# Antibody Fv variants against a Bacillota acyl carrier protein

The target was acyl carrier protein from Bacillota: MEELVIKNLMEQLELSRDEITPDSRFVEDFSMDSLDMVEMLIDLEKQTGIKIPNEEIKDIRTVGELVRYLEAKKG

The starting Fv, numbered sequentially along each chain, was: VH: EVTLKESGPALVKPTQTLTLTCTFSGFSLSSKIASAGWIRQPPGKALEWLANIYLRGFTVYNPSLKNRLTISKDTSKNQVVLTMTNMDPVDTATYYCARRLRRAFAVWGQGTMVTVSS VL: DIQMTQSPSSLSASVGDRVTITCLASEDINGQLAWYQQKPGKAPKLLIYAADRLASGVPSRFSGSGSGTDYTLTISSLQPEDFATYYCQQGGDLPWTFGGGTKVEIK

Co-folded model of the target and the binder:
């Protein structure tokens, strides 16, 4: 799950792997806007089958939080 | 290695519709999540953002120019297209296409000068 | 709309000078500020994103700082190739808006 999220961020934002840590924040560290987030989450849904409800998106602010959310939903 | 190139007419008459095309090289509009769009600059003046389109086709427009702008993409041609209706001499400017990444316009085309005159 | 006010509108400086350009946003933009350099007849070039992060290939003499509404671009030792017009841009709220520009000229 973590590898999938990191790969998606590297491709979408053209980041190197060492620029991404579990503590990395989508808005503050990667300067993602809300549409960037929606597009990333839709791409991840296509790859994982996991949809994140809109009301829960606001609680996911870091790479680590997203990975933990997706891992919990997988199983 | 990502490059952008604008194409379109250099001269447009008032009331005509302008169509500008941005062609991407070194980057696929069908395979990468990115926003692309248009910015203009009148001679000697500041930059003005016009419109952006996202991978899924979601569009955002400068509200001062809404109803005049349409942005679209043709992923098979790796192109983003801007249409601007009812052109006026005040719309004379250099028009740039650019790729937006991390809330900034990271890669710009060379620009194309459009003159609106009778 | 968030207005971006740059100051000064122009300045004259010599090679080696430290140059500071300021940008004031009419509302808090939470650090979502970019700086661009534009030379005559050329497209703008991204220098700084997210207020203080240097874009790839940009010399380290360029730096950005600030938060909230107040932002600054600094050139620590001006070089001949740095004579240009500089623009700030907020990327936080639509419509995305640019400052009026600061022209840096040779003294």
């Amino acid at each position: 799950m973590e590898e999938l999220v990191i790969k998606n961020l590297m491709e979408q934002l053209e980041l190197s792997r060492d620029e991404i840590t579990p503590d990395s924040r989508f808005v503050e560290d990667f300067s993602m806007d809300s549409l960037d987030m929606v597009e990333m989450l839709i791409d991840l849904e296509k790859q994982t089958g996991i949809k994140i409800p809109n009301e829960e998106i606001k609680d996911i602010r870091t790479v680590g939080e997203l990975v933990r959310y997706l891992e919990a939903k997988k199983g | 290695e990502v490059t952008l190139k604008e194409s379109g007419p250099a001269l447009v008459k008032p009331t005509q519709t302008l169509t500008l095309t941005c062609t991407f090289s070194g980057f696929s509009l069908s395979s990468k999540i990115a926003s692309a769009g248009w910015i203009r600059q009148p001679p000697g003046k500041a930059l003005e953002w016009l419109a952006n389109i996202y991978l899924r086709g979601f569009t955002v427009y400068n509200p001062s120019l809404k109803n005049r702008l349409t942005i679209s993409k043709d992923t098979s041609k790796n192109q983003v297209v801007l249409t601007m209706t009812n052109m006026d001499p005040v719309d004379t400017a250099t028009y740039y296409c650019a790729r937006r990444l991390r809330r900034a316009f990271a890669v710009w085309g060379q620009g194309t000068m459009v003159t609106v005159s009778s | 709309d968030i207005q971006m006010t740059q100051s000064p509108s122009s300045l004259s400086a010599s090679v080696g000078d430290r140059v500071t350009i300021t940008c004031l946003a009419s509302e808090d933009i939470n650090g979502q500020l970019a700086w661009y350099q534009q030379k005559p007849g050329k497209a703008p070039k991204l220098l700084i994103y997210a207020a203080d992060r240097l874009a790839s290939g940009v010399p380290s003499r360029f730096s950005g700082s600030g938060s909230g509404t107040d932002y600054t671009l600094t050139i620590s030792s001006l070089q001949p190739e740095d004579f240009a017009t500089y623009y700030c841009q907020q990327g936080g709220d639509l419509p995305w808006t640019f400052g009026g520009g600061t022209k840096v000229e040779i003294k």

All structures, and all gains, losses or ties in binding, were computed rather than measured.

## VH L55R

The predicted effect of VH L55R on binding was favorable. Both residues made a backbone hydrogen bond to target E39, and arginine added a salt bridge to target D43. A long side chain with a polar tip probably suited this acidic helix better than leucine did. Nearby, VH F58 gained packing against target V38 and E39, while VH K32 and I33 lost contacts. This variant became the running best.

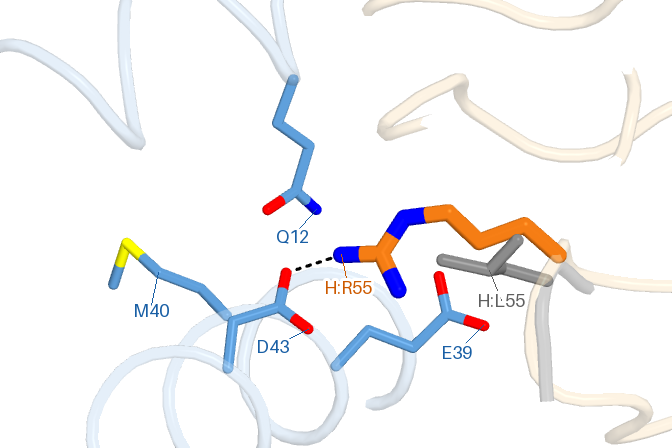
VH L55R near target Q12, E39, M40 and D43, with the old side chain gray, the new one orange and target residues blue. The close-ups each come from a single predicted structure, whose polar contacts are dashed; the text goes by what most predictions agree on, which may be fewer bonds.

## VH K32P and VH R55S

Against the target, VH K32P with R55S made for a worse predicted binder. Proline in CDR-H1 packed against target Q12 and D43, where lysine had only grazed E11. Serine hydrogen-bonded to target E39, but the salt bridges from VH R55 and R56 to target D43 disappeared. Losing positive charge may have hurt, though neither mutation could be blamed alone.

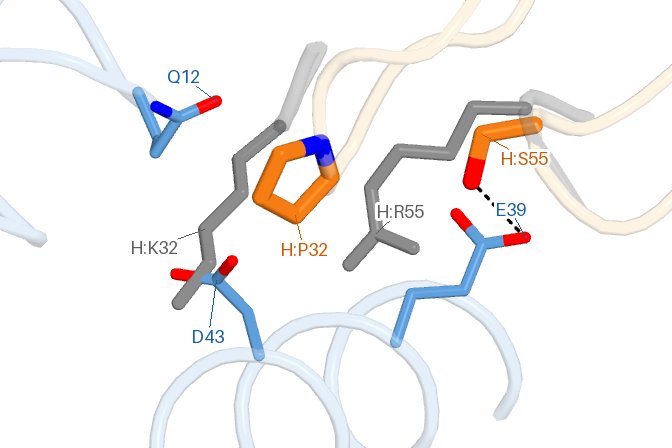
VH K32P and R55S near target Q12, E39 and D43, with the old binder laid onto the new pose.

## VH R103Y

Calculations indicated that VH R103Y disfavored complex formation. This CDR-H3 arginine had hydrogen-bonded to the backbone of target S31 and M32 and packed against S31 and D33. The tyrosine variant could not be placed reliably, so a preference for a flexible, positive side chain at this target loop was only an inference.

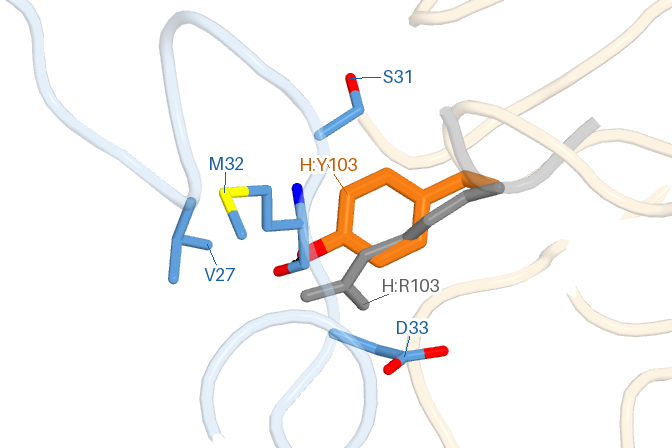
VH R103Y near target V27, S31, M32 and D33.

## VH R56L

VH R56L had a favorable effect on modelled binding. Leucine kept this CDR-H2 position's backbone hydrogen bond to target E39 and its packing against E39 and I42. It gave up a salt bridge to target D43 but removed a positive charge close to target K46. Relief of that repulsion, and a nonpolar partner for target I42, plausibly outweighed the loss. The mutation joined VH L55R in the running best.

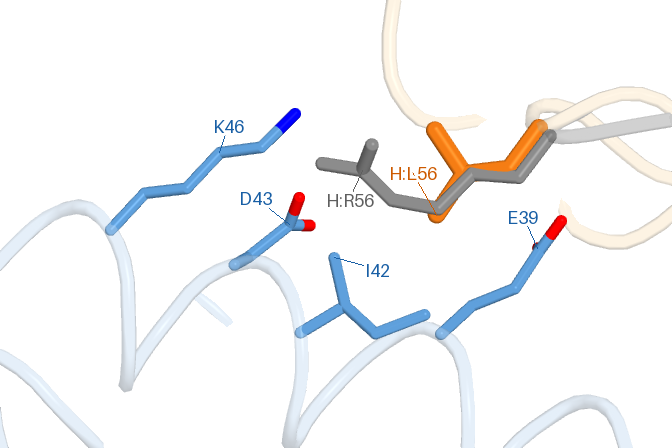
VH R56L near target E39, I42, D43 and K46.

## VH S31R

VH S31R made for an essentially unchanged binder in the predictions. Neither serine nor arginine held a steady target contact from this CDR-H1 position, so the added charge apparently found no partner. The running best kept serine.

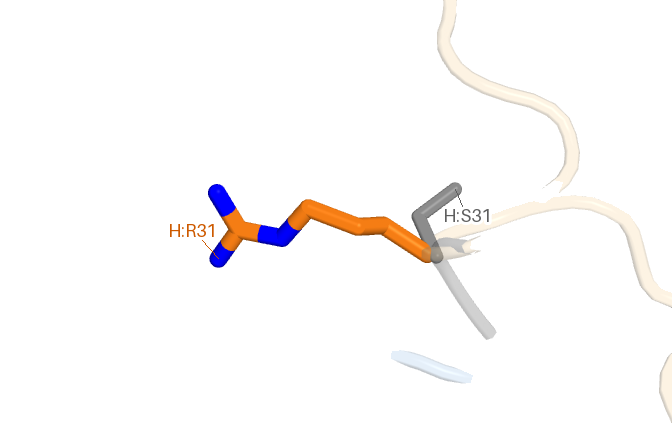
VH S31R, with no target residue close enough to be drawn.

## VH K32T

Calculations indicated that VH K32T disfavored association with the target. Lysine had only brushed target E11, and threonine made no lasting contact, so direct contacts did not explain the decline. Longer-range attraction between lysine and the acidic surface may have contributed.

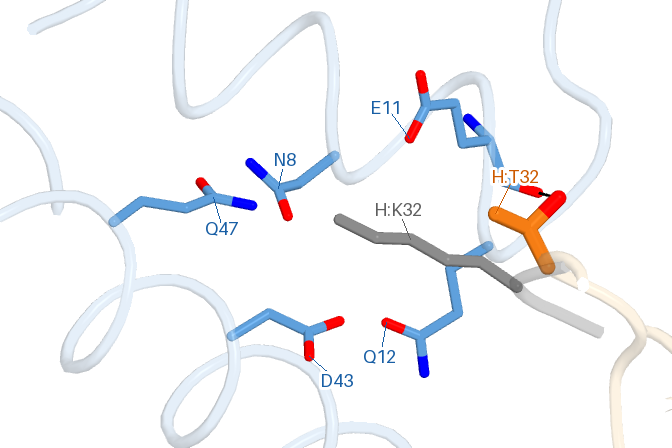
VH K32T near target N8, E11, Q12, D43 and Q47.

## VL W96Y

The computed effect of VL W96Y on binding was favorable. Tryptophan in CDR-L3 had no steady target contact, and tyrosine only just reached target D33. Elsewhere, VH R100 gained a salt bridge to target D36, while VH F58 lost its packing against target I42. The smaller ring may have helped indirectly, by letting the CDR-H3 arginine settle against both aspartates. The mutation was carried forward.

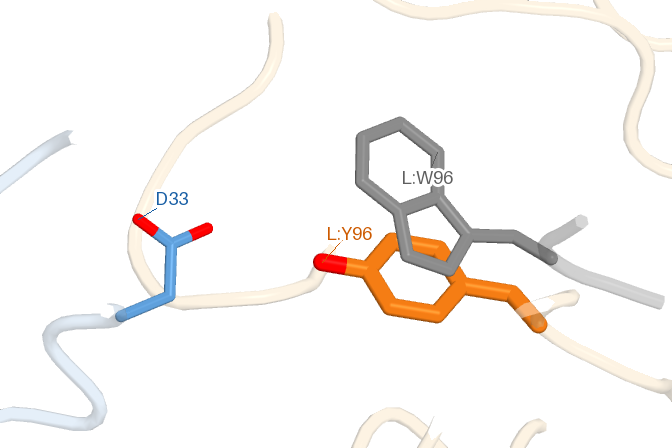
VL W96Y near target D33.

## VH R55Y

Against the target, VH R55Y made for a binder of about the same predicted strength. Tyrosine kept the backbone hydrogen bond to target E39 and traded the D43 salt bridge for packing against E39, while VH F58 regained target I42. Packing apparently could stand in for the charge pair. Arginine stayed in the running best.

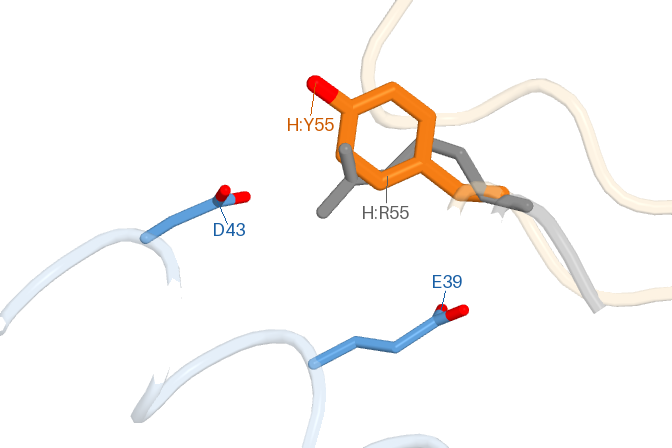
VH R55Y near target E39 and D43.

## VH Y54K and VL A50Y

Calculations indicated that VH Y54K with VL A50Y strongly disfavored complex formation. VH Y54 had hydrogen-bonded to target D33 and packed against D33, L35 and E39, whereas VL A50 had lightly touched target S31. The variant yielded no dependable bound structure. Loss of the CDR-H2 ring and crowding at CDR-L2 were both plausible causes, and the pair could not separate them.

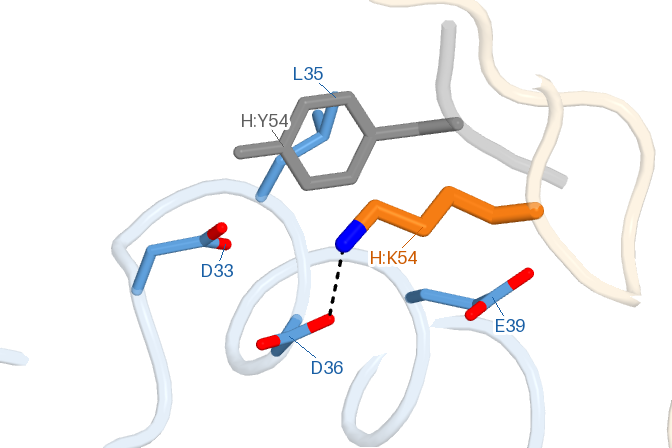
VH Y54K near target D33, L35, D36 and E39.

## VH L56F

The effect of VH L56F on predicted binding was neutral. Phenylalanine preserved the backbone hydrogen bond to target E39 and the packing against E39 and I42, and it also reached D43. Leucine seemed already to supply the useful hydrophobic contact, and it was retained.

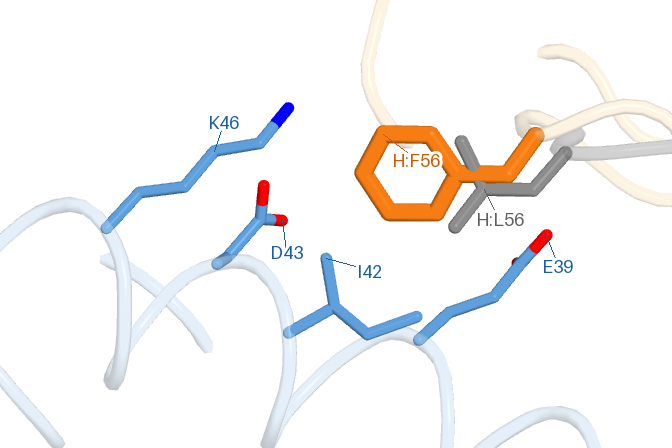
VH L56F near target E39, I42, D43 and K46.

## VH R103H and VL R53N

Together, VH R103H and VL R53N made for a worse binder in the modelling. Histidine kept arginine's contacts with target S31 but lost those with M32 and D33. In CDR-L2, asparagine lost both the packing against target D29 and the hydrogen bond to its backbone. VH L101 also came away from target L13 and E14. Both shorter side chains probably lacked the reach and charge of arginine, but their separate costs remained unknown.

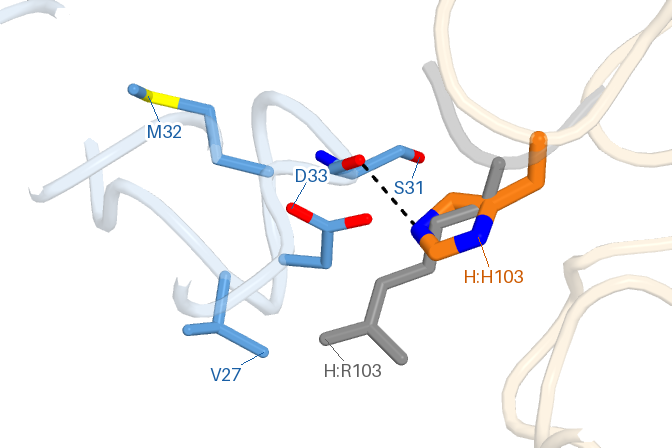
VH R103H near target V27, S31, M32 and D33.

## VH S31R and VH I33G

Calculations indicated that VH S31R with I33G favored complex formation. Arginine grazed target E11 and E14, where serine had made no steady contact. Glycine gave up isoleucine's packing against target Q12 and E14 for a faint touch on Q12, and VH Y54 lost its packing against target E39.

These contacts did not explain the gain, although less bulk or more backbone freedom may have let CDR-H1 sit more comfortably. VH S31R alone had been neutral in an earlier background, but glycine was not tested alone and might have needed its partner. Both mutations entered the running best.

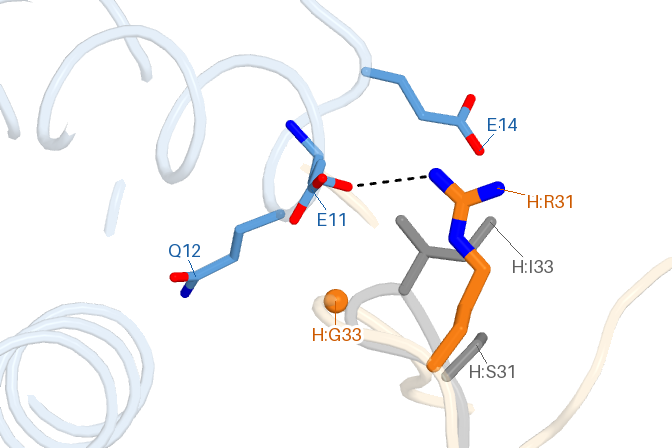
VH I33G and S31R near target E11, Q12 and E14.

## VH R103K

VH R103K had a neutral effect on computed binding. Lysine still packed against target S31 and D33 but lost the hydrogen bonds to the backbone of S31 and M32. Set beside the tyrosine result, this suggested that a long, positive side chain mattered more than those particular bonds. The running best kept arginine.

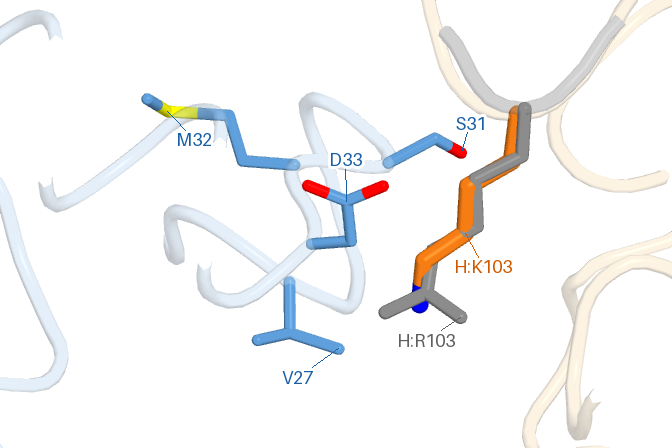
VH R103K near target V27, S31, M32 and D33.

## VH Y54E

Against the target, VH Y54E made for a far worse predicted binder. Glutamate still touched target L35 but lost tyrosine's hydrogen bond and packing with D33, and it placed a negative charge near D36. VH F58 also lost contact with target E39. Repulsion probably compounded the loss of the ring and its hydroxyl.

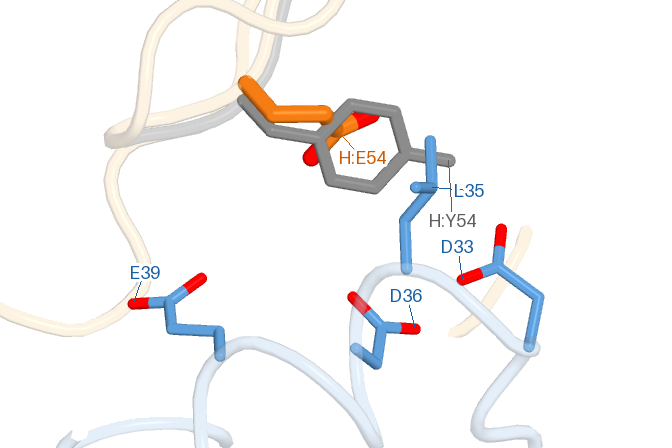
VH Y54E near target D33, L35, D36 and E39.

## VH Y54V

In the calculations, VH Y54V strongly disfavored complex formation. Valine packed against target L35 but no longer engaged D33. VH R55 and L56 lost their backbone hydrogen bonds to target E39, and VH L56 left target I42. New contacts from VH G33 and R55 to target E39 did not compensate. Since an uncharged replacement also fared badly, tyrosine itself appeared important, perhaps for holding CDR-H2 in register along the helix.

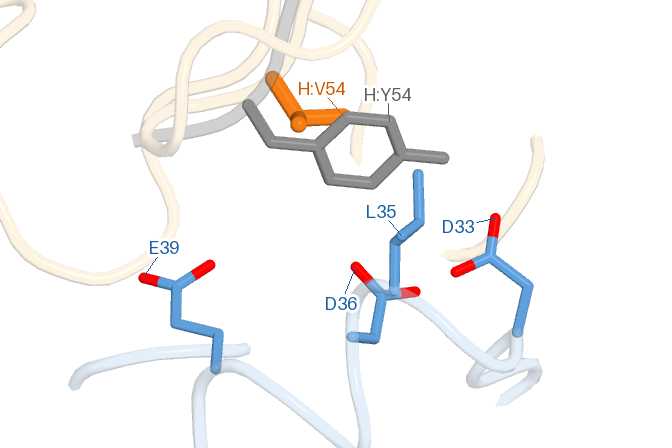
VH Y54V near target D33, L35, D36 and E39.

## VH R31K

The modelled effect of VH R31K on binding was neutral. Lysine formed a salt bridge with target E14, where arginine had only skimmed E11 and E14. Exposed salt bridges often repay little more than the cost of displacing water, which may have applied here. The mutation was not kept.

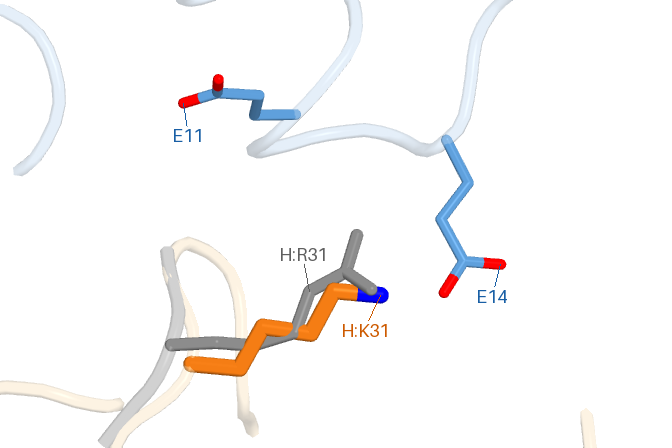
VH R31K near target E11 and E14.

## VH G33Y

VH G33Y made for a binder predicted to be weaker. Tyrosine packed against target E11 and Q12, where glycine had scarcely met Q12, and VH Y54 regained target E39. However, VH K32 lost a salt bridge to target D43. As with isoleucine, bulk here may have kept the loop from its preferred position despite adding contacts. Glycine stayed.

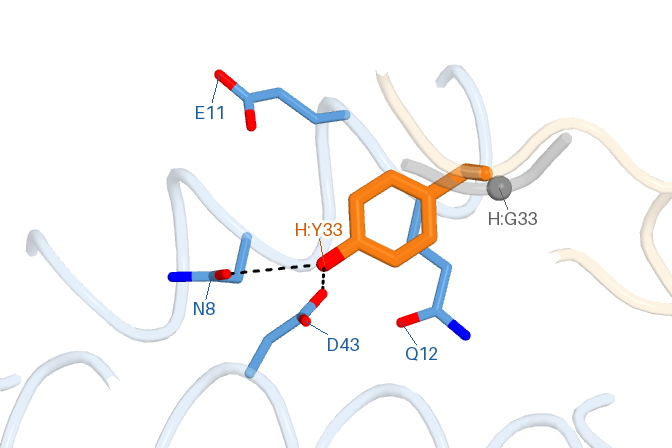
VH G33Y near target N8, E11, Q12 and D43.

## VH R100K

Calculations indicated that VH R100K was neutral toward complex formation. Lysine preserved the salt bridges to target D33 and D36, while VH R102 and R103 rearranged their contacts around target F30 and S31. Either positive side chain seemed to serve, and the running best was unchanged.

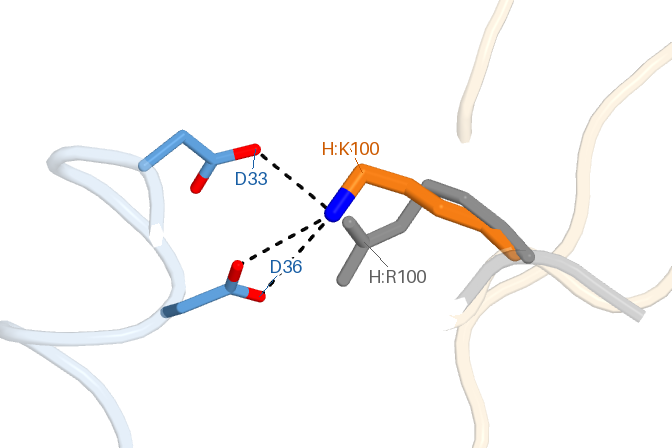
VH R100K near target D33 and D36.

## The overall best design

The best design carried VH S31R, I33G, L55R and R56L with VL W96Y. It ranked far above the start in predicted binding, and its interface was modelled with confidence.

Its sequence was: VH: EVTLKESGPALVKPTQTLTLTCTFSGFSLSRKGASAGWIRQPPGKALEWLANIYRLGFTVYNPSLKNRLTISKDTSKNQVVLTMTNMDPVDTATYYCARRLRRAFAVWGQGTMVTVSS VL: DIQMTQSPSSLSASVGDRVTITCLASEDINGQLAWYQQKPGKAPKLLIYAADRLASGVPSRFSGSGSGTDYTLTISSLQPEDFATYYCQQGGDLPYTFGGGTKVEIK

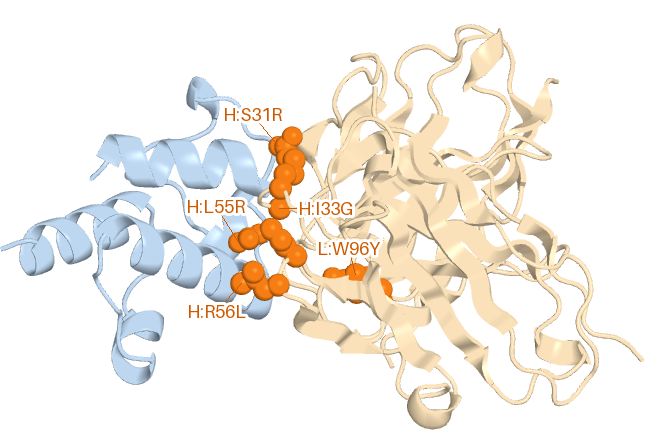
The whole final complex, with the target pale blue, the binder pale orange and side chains that differ from the start as orange spheres.

## What this target wanted from a binder

The predictions favored tyrosine at VH 54, spanning target D33 and L35, supported by long, positive CDR-H3 side chains. Arginine or lysine served at VH 100, facing target D33 and D36, and at VH 103, against the target loop from S31 to D33.

Along the target helix bearing E39 and I42, they favored arginine or tyrosine at VH 55 and leucine or phenylalanine at VH 56. In CDR-H1, the preferred combination was arginine or lysine at VH 31, lysine at VH 32 and glycine at VH 33.

Other modelled contacts were never tested individually. VH F58 covered target L35, V38 and E39; VH R99, L101 and R102 engaged the target around L13 and E14; and VL Q32 and R53 met target S31 and D29, respectively.

The predictions argued most strongly against a small or acidic residue at VH 54. They also disfavored arginine at VH 56 beside target K46, tyrosine at VH 33 or 103, and removal of the lysine at VH 32.